# Substitutions in an antibody Fv designed against a clostridial nucleotidyltransferase domain-containing protein

The target was a nucleotidyltransferase domain-containing protein from Clostridia.

Target sequence: MRKRYSLIKKKRSVILNKIKDLLAAKKEISFVYVHGSFIDGETFSDIDIAVYLSPMPAGTDSIYYEFALESAIEEQTGYPVDVRIINKAPLSFKFSVLRSGKCILEKDEDLRVAFQERTTSMYYDFAPFREQYLKEVLKL

Starting Fv, with heavy (HC) and light (LC) chains each numbered sequentially: VH: QVQLQESGPGLVKPSETLSLTCAVSGYSISDYRLLGWIRQPPGKGLEWIGSIDYKEITSYNPSLKSRVTISVDTSKNQFSLKLSSVTAADTAVYYCAGAGLGSYALANWGQGTLVTVSS VL: QSVLTQPPSVSAAPGQKVTISCSGSSSLSGGMLVSWYQQLPGTAPKRLIYDNNKRSSGIPDRFSGSKSGTSATLGITGLQTGDEADYYCGTNKGRVSIVFGGGTKLEIK

Modelled complex:
């Protein structure tokens, strides 16, 4: 269904800098990863962006905050954008972003490193049990 | 110039499956970030049936969830609705609609097609 | 149980102003993004407003939207007889899920 785009690395870097500059102006954004096929694929269907908010503003509504950023970035880049607030995302998603994503903005190094260490530690603590459960109970 | 057009049987028997197709012209269906089906029983308000996004993730109205399937055929520039086990309560005008880049709010709507469920 | 509540009807005279309210239930967040649709008799809905206050292309500025928390308002000034229609608010409850209000019938006296 989805349209595929092809861009050389130099043009992708220009787009990443536009995203970095736009998001840097948001005081609540502490660090940002770009992930998915825009980073590691020959083609891509969208630009996947994970943002960490610190502090989480009172009344922050994750889905609508995500929509507003998507709209702003799409206006600047002309490509489909998927923004996710990663603070409380599922563990497997957090790990996937850290493993294969690229950090494009980091305002607080200690916070990002702590997030990375906690996520990685939790992921490996549960990995053997999750694999065993899938094999024994769900026959996967 | 963008047009969405619903097509399918206007009469469906109870217990059968309602099947509709939305054909899109003047715009690539791949450029929609969200595609939806909405219905309106005669004299009543709009009821969201379900949606599919550009990543093919679906969501359905909980009151219809087990009966609904939405799918996309990019080669025909179409998407479809199947609603199984219909009753008279499913009699409505059915609309397809899409949201392009920049907002998740549905922008382009089809003209609607009446589907009557009757013996 | 309606997630978005609208008055069943409002009425006003030609040339006047009217507002149509849309109140979200406690299940919606105060950051919700509201859209507004006009449905003229016998026609499909047409989007007037999206993202609370942005007008769709070709919509005159006498149509306006605003929102405070889970309370949204569609304003229509300079009412014309052709504005007689049903008006619906809508919002995305999830990334792929949508809800509509019950609709408001605007009668022009």

Nothing was measured experimentally; all structures and effects on binding were computed.

## Basic side chains of the heavy chain

Trial 1 tested HC Lys55Tyr in CDR-H2, where the lysine formed salt bridges with target Asp46 and Asp82. Grafting it onto the starting design, the initial parent, was predicted to loosen its grip greatly, and it was dropped. The variant could not be placed reliably on the target, probably because a neutral ring cannot replace a cation between carboxylates.

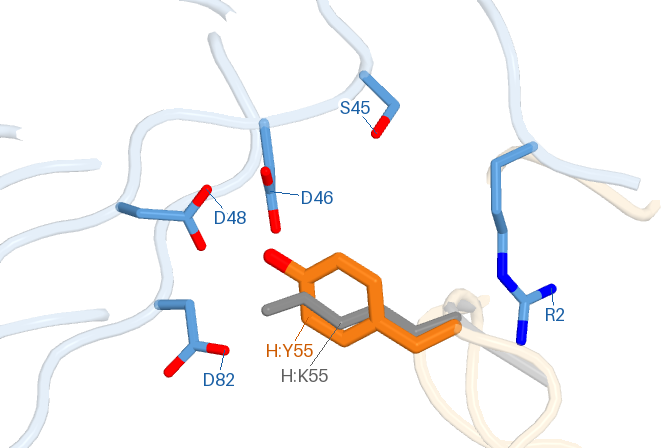
HC Lys55Tyr overlaid on the parent's pose, with the old side chain gray, the new one orange and target residues, including Asp46, Asp48 and Asp82, blue. Only one of the repeated predictions is pictured each time, with dashes for its possible hydrogen bonds; only those that persist from model to model count as bonds in the text.

Trial 2 tested HC Arg33Trp in CDR-H1, where the arginine paired with target Glu70 and Glu74. With this substitution, the modelled complex seemed far more loosely bound, and the parent was retained. No dependable binding geometry emerged. These glutamates lie one helical turn apart and presumably favor a flexible cation over a bulky, uncharged indole.

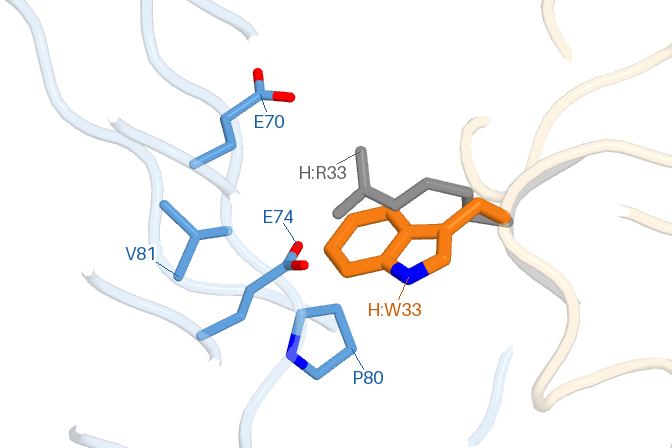
HC Arg33Trp overlaid on the parent's pose, near target Glu70 and Glu74.

## The periphery and the heavy-chain loops

Trial 3 tested LC Asn53Ser in CDR-L2, where the asparagine had no persistent target contact. When it was introduced, predicted binding was essentially unchanged, and the parent was kept. Serine likewise stayed clear of the target, which probably explained the tolerance, although HC Ser30 lost its hydrogen bond to the target Met1 backbone.

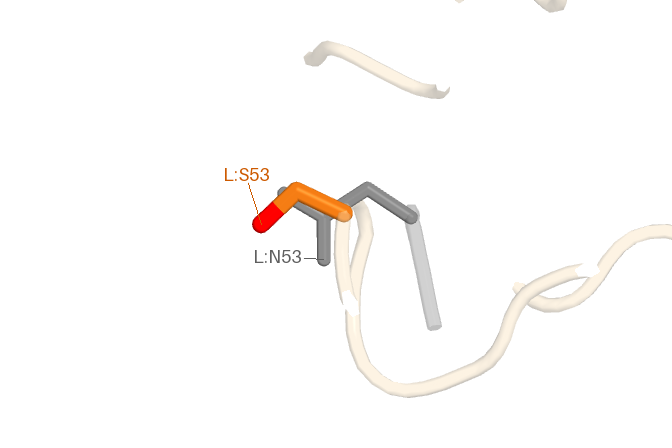
LC Asn53Ser, with no target residue near enough to draw.

Trial 4 combined HC Arg33Lys, Asp53Leu, Glu56Trp and Leu101Tyr. In the parent, HC Arg33 paired with target Glu70 and Glu74, and HC Leu101 in CDR-H3 rested on target Pro80. In CDR-H2, Asp53 grazed target Met1, while Glu56 lay against that residue and hydrogen-bonded to its backbone. The variant was predicted to be a much looser binder and was discarded. Its placement was uncertain. Lysine's shorter reach or the added nonpolar bulk near the target's N-terminus may have contributed, but no substitution could be singled out.

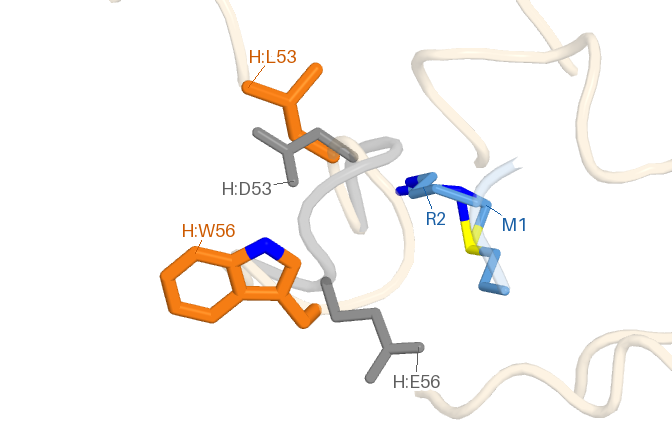
HC Glu56Trp and Asp53Leu overlaid on the parent's pose, near target Met1 and Arg2.

Trial 5 combined HC Leu101Ile and Tyr104Leu in CDR-H3 with LC Ser29Ala and Met32Ile in CDR-L1. HC Leu101 contacted target Pro80, and HC Tyr104 lay against target Phe67 while hydrogen-bonding to Glu70. Both LC residues touched target Tyr64, and the serine also hydrogen-bonded to target Asp61. The variant ranked alongside the parent in predicted binding and was not adopted.

HC Ile101 spread across target Glu74, Gly78, Tyr79 and Pro80, and LC Ile32 still met target Tyr64. However, HC Leu104 only brushed target Phe67, and LC Ala29 disengaged. Elsewhere, LC Asp51 gained a hydrogen bond to target Ser71 and LC Lys54 a salt bridge to target Glu75, while other contacts lapsed. Gains and losses may have cancelled.

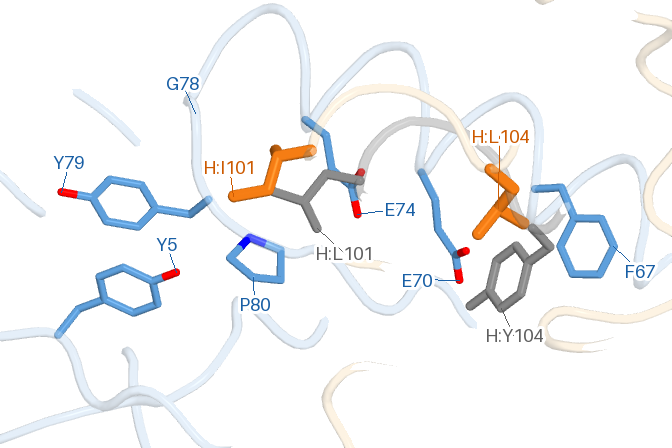
HC Leu101Ile and Tyr104Leu near target Phe67, Glu70, Glu74 and Pro80.

Trial 6 tested HC Ser103Ile in CDR-H3, where the serine lightly touched target Ser71. Grafting it onto the parent left the predicted grip about the same, and it was not kept. Isoleucine made no lasting contact, suggesting that its extra hydrophobic surface found no partner.

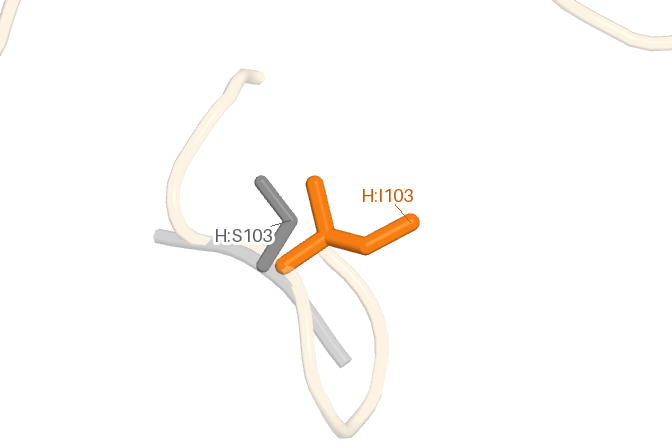
HC Ser103Ile, with no target residue near enough to draw.

Trial 7 combined HC Asp31Ser in CDR-H1 with LC Gly94Ile in CDR-L3. The aspartate formed a salt bridge with target Lys3, and the glycine skimmed target Ile63 and Phe67. The modelled complex seemed more loosely bound, so the parent stood. HC Ser31 scarcely reached target Lys3, and LC Ile94 added no firm contact. Nearby contacts shifted, with LC Arg95 no longer resting against target Arg84. The lost salt bridge was a plausible cause, although the substitutions were not separated.

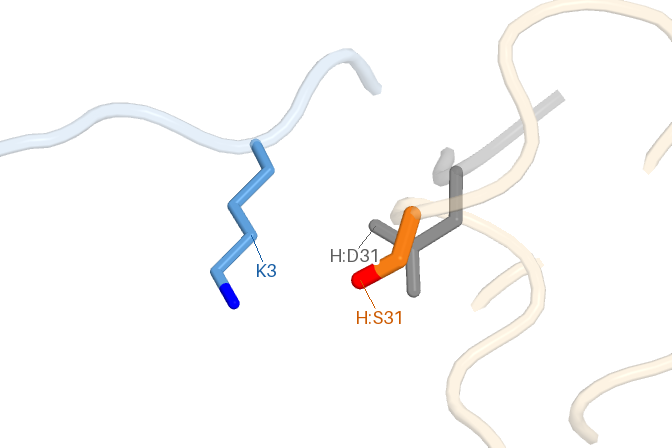
HC Asp31Ser beside target Lys3.

Trial 8 combined HC Asp53Asn and Leu101Phe. The aspartate grazed target Met1, and the leucine lay against target Pro80. When these were introduced, predicted binding improved, and the variant became the parent. HC Asn53 had no stable contact, whereas HC Phe101 covered target Glu74 and Pro80, and HC Tyr104 settled against target Glu70. The broad phenyl ring may have suited the proline and the glutamate's aliphatic stem, although removing a negative charge near an acidic target could also have helped.

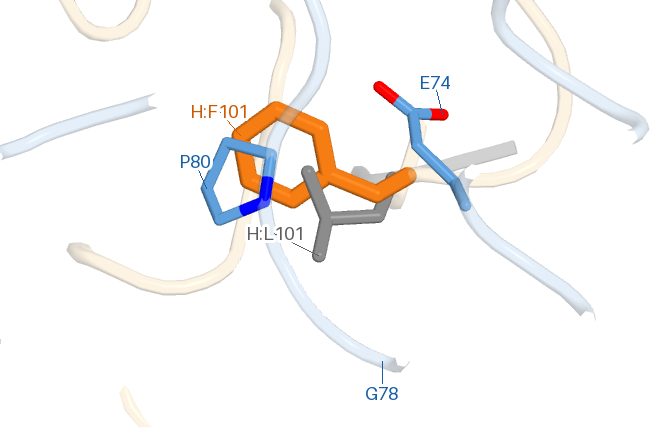
HC Leu101Phe near target Glu74, Gly78 and Pro80.

Trial 9 tested HC Phe101Ile, replacing the ring that contacted target Glu74 and Pro80. The prediction was a far looser binder, and phenylalanine was retained. Isoleucine kept the Glu74 contact but lost Pro80, suggesting that the ring's span mattered in this parent. Isoleucine had reached both residues in trial 5, so its fit apparently depended on the surrounding sequence.

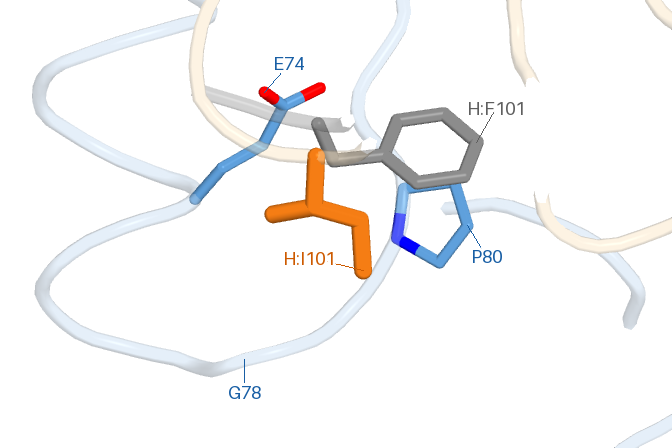
HC Phe101Ile near target Glu74, Gly78 and Pro80.

## Light-chain loops along the target helix

Trial 10 combined LC Ser29Trp and Arg95Leu. The serine hydrogen-bonded to target Asp61 and touched Tyr64. The arginine, in CDR-L3, formed salt bridges with target Glu66 and Glu70, hydrogen-bonded to the Val83 backbone and lay against Ile63, Phe67 and Arg84. The variant ranked far below the parent in predicted binding and was dropped. No reliable pose was obtained. Leucine could not supply arginine's polar interactions, a likely cause, but crowding by tryptophan was not excluded.

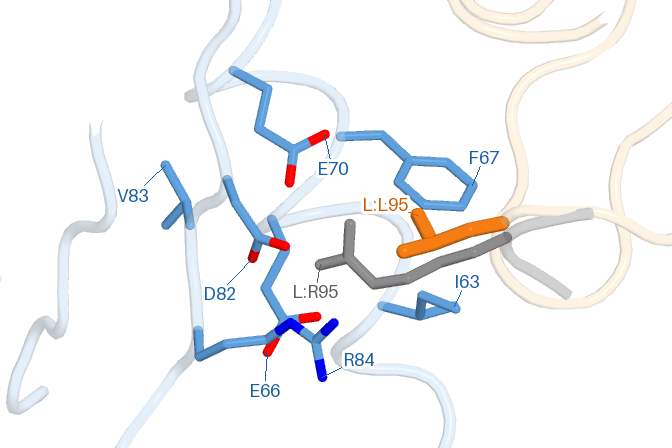
LC Arg95Leu overlaid on the parent's pose, near target Glu66, Phe67, Glu70 and Val83.

Trial 11 tested LC Asn92His in CDR-L3, where the asparagine's backbone hydrogen-bonded to target Tyr64. Grafting it onto the parent left the computed grip essentially unchanged, and it was not adopted. Histidine preserved that bond, as expected for a main-chain interaction, and added contact with target Phe67 without evident benefit.

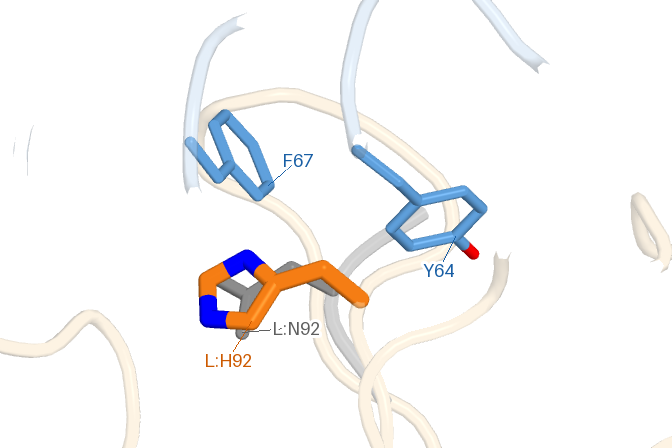
LC Asn92His near target Tyr64 and Phe67.

Trial 12 tested LC Leu28Asn in CDR-L1, where the leucine only brushed target Tyr64. The modelled complex seemed more tightly bound, and the variant became the parent. Asparagine lay against target Asp61 and hydrogen-bonded to it, while LC Ser29 lost its packing against target Asp61 and Tyr64. HC Lys55 also gained a salt bridge to target Asp48. An amide donor probably suited this acidic edge better than a poorly engaged hydrocarbon.

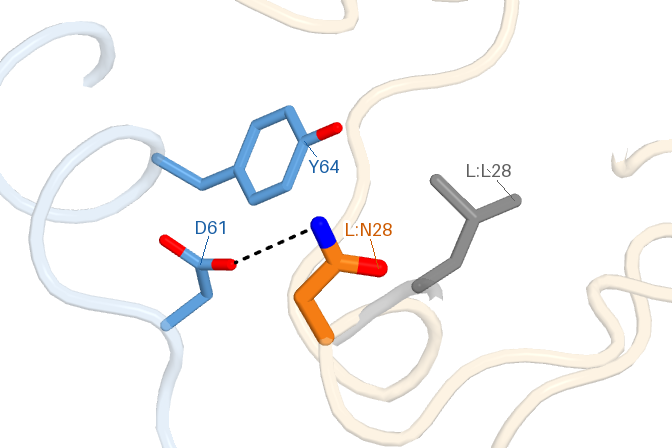
LC Leu28Asn near target Asp61 and Tyr64.

## The heavy- and light-chain flanks

Trial 13 combined HC Leu34Tyr in CDR-H1 with HC Tyr54Arg in CDR-H2. The leucine had no persistent target contact, whereas the tyrosine rested on and hydrogen-bonded to target Asp46. When these were introduced, predicted binding was greatly weakened, and the parent was kept. HC Tyr34 remained off the target, HC Arg54 bonded to the target Ser45 backbone, and HC Lys55 lost its salt bridges to target Asp46, Asp48 and Asp82. An adjacent cation may have displaced the lysine.

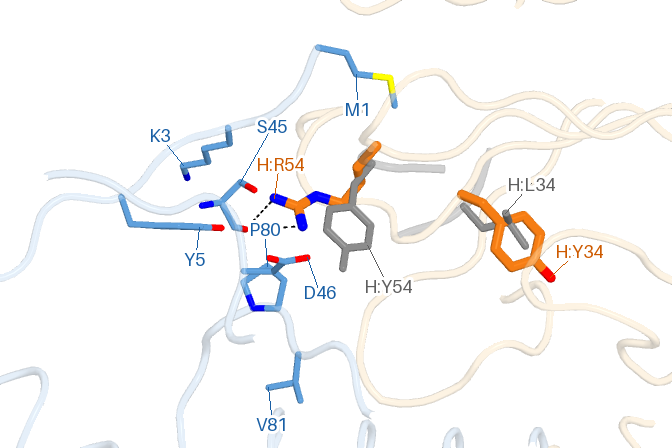
HC Tyr54Arg and Leu34Tyr, with target residues including Ser45, Asp46 and Pro80.

Trial 14 combined HC Leu34Tyr and Ser59Gly (CDR-H2) with LC Gly31Ala (CDR-L1) and Ile98Leu (CDR-L3). The glycine grazed target Tyr64, and the other original residues had no lasting contact. The variant was predicted to bind more tightly and became the parent. LC Ala31 pressed against target Tyr64, the other new residues stayed disengaged, and HC Lys55 lost its bridge to target Asp48. A methyl group against the aromatic ring was a plausible contributor, but was not tested alone. The tolerance of HC Tyr34 here suggested that HC Tyr54Arg had driven the loss in trial 13.

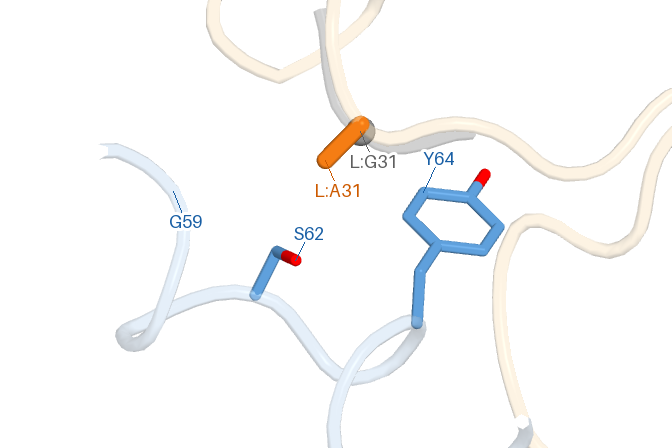
LC Gly31Ala near target Gly59, Ser62 and Tyr64.

## The whole interface

The best design came from trial 14 and was predicted to bind far better than the start, with a confidently modelled interface. It carried HC Leu34Tyr, Asp53Asn, Ser59Gly and Leu101Phe, and LC Leu28Asn, Gly31Ala and Ile98Leu.

Final sequence: VH: QVQLQESGPGLVKPSETLSLTCAVSGYSISDYRYLGWIRQPPGKGLEWIGSINYKEITGYNPSLKSRVTISVDTSKNQFSLKLSSVTAADTAVYYCAGAGFGSYALANWGQGTLVTVSS VL: QSVLTQPPSVSAAPGQKVTISCSGSSSNSGAMLVSWYQQLPGTAPKRLIYDNNKRSSGIPDRFSGSKSGTSATLGITGLQTGDEADYYCGTNKGRVSLVFGGGTKLEIK

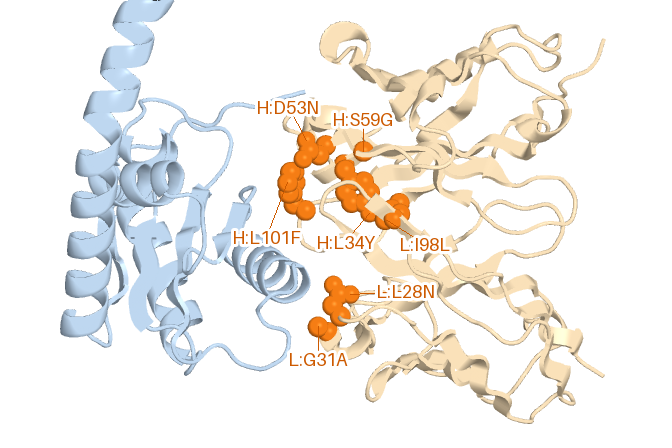
The final complex, with the target pale blue, the binder pale orange and side chains differing from the start as orange spheres.

The predictions favored well-placed cations facing the target's acidic surface: HC Arg33 at Glu70 and Glu74, HC Lys55 at Asp46 and Asp82, and probably LC Arg95 at Glu66 and Glu70. They also favored an aromatic ring at HC 101 spanning target Glu74 and Pro80. Combined substitutions gave less direct support to an acid at HC 31 facing target Lys3, tyrosine at HC 54 beside target Asp46, and a small nonpolar residue at LC 31 against target Tyr64. Asparagine was preferred to leucine at LC 28, although its bond to target Asp61 was not among the final contacts.

The predictions disfavored exchanging the paired cations for neutral hydrophobic or aromatic residues, and probably also placing another cation beside HC Lys55. Larger side chains at HC 103 and LC 92 brought no predicted gain.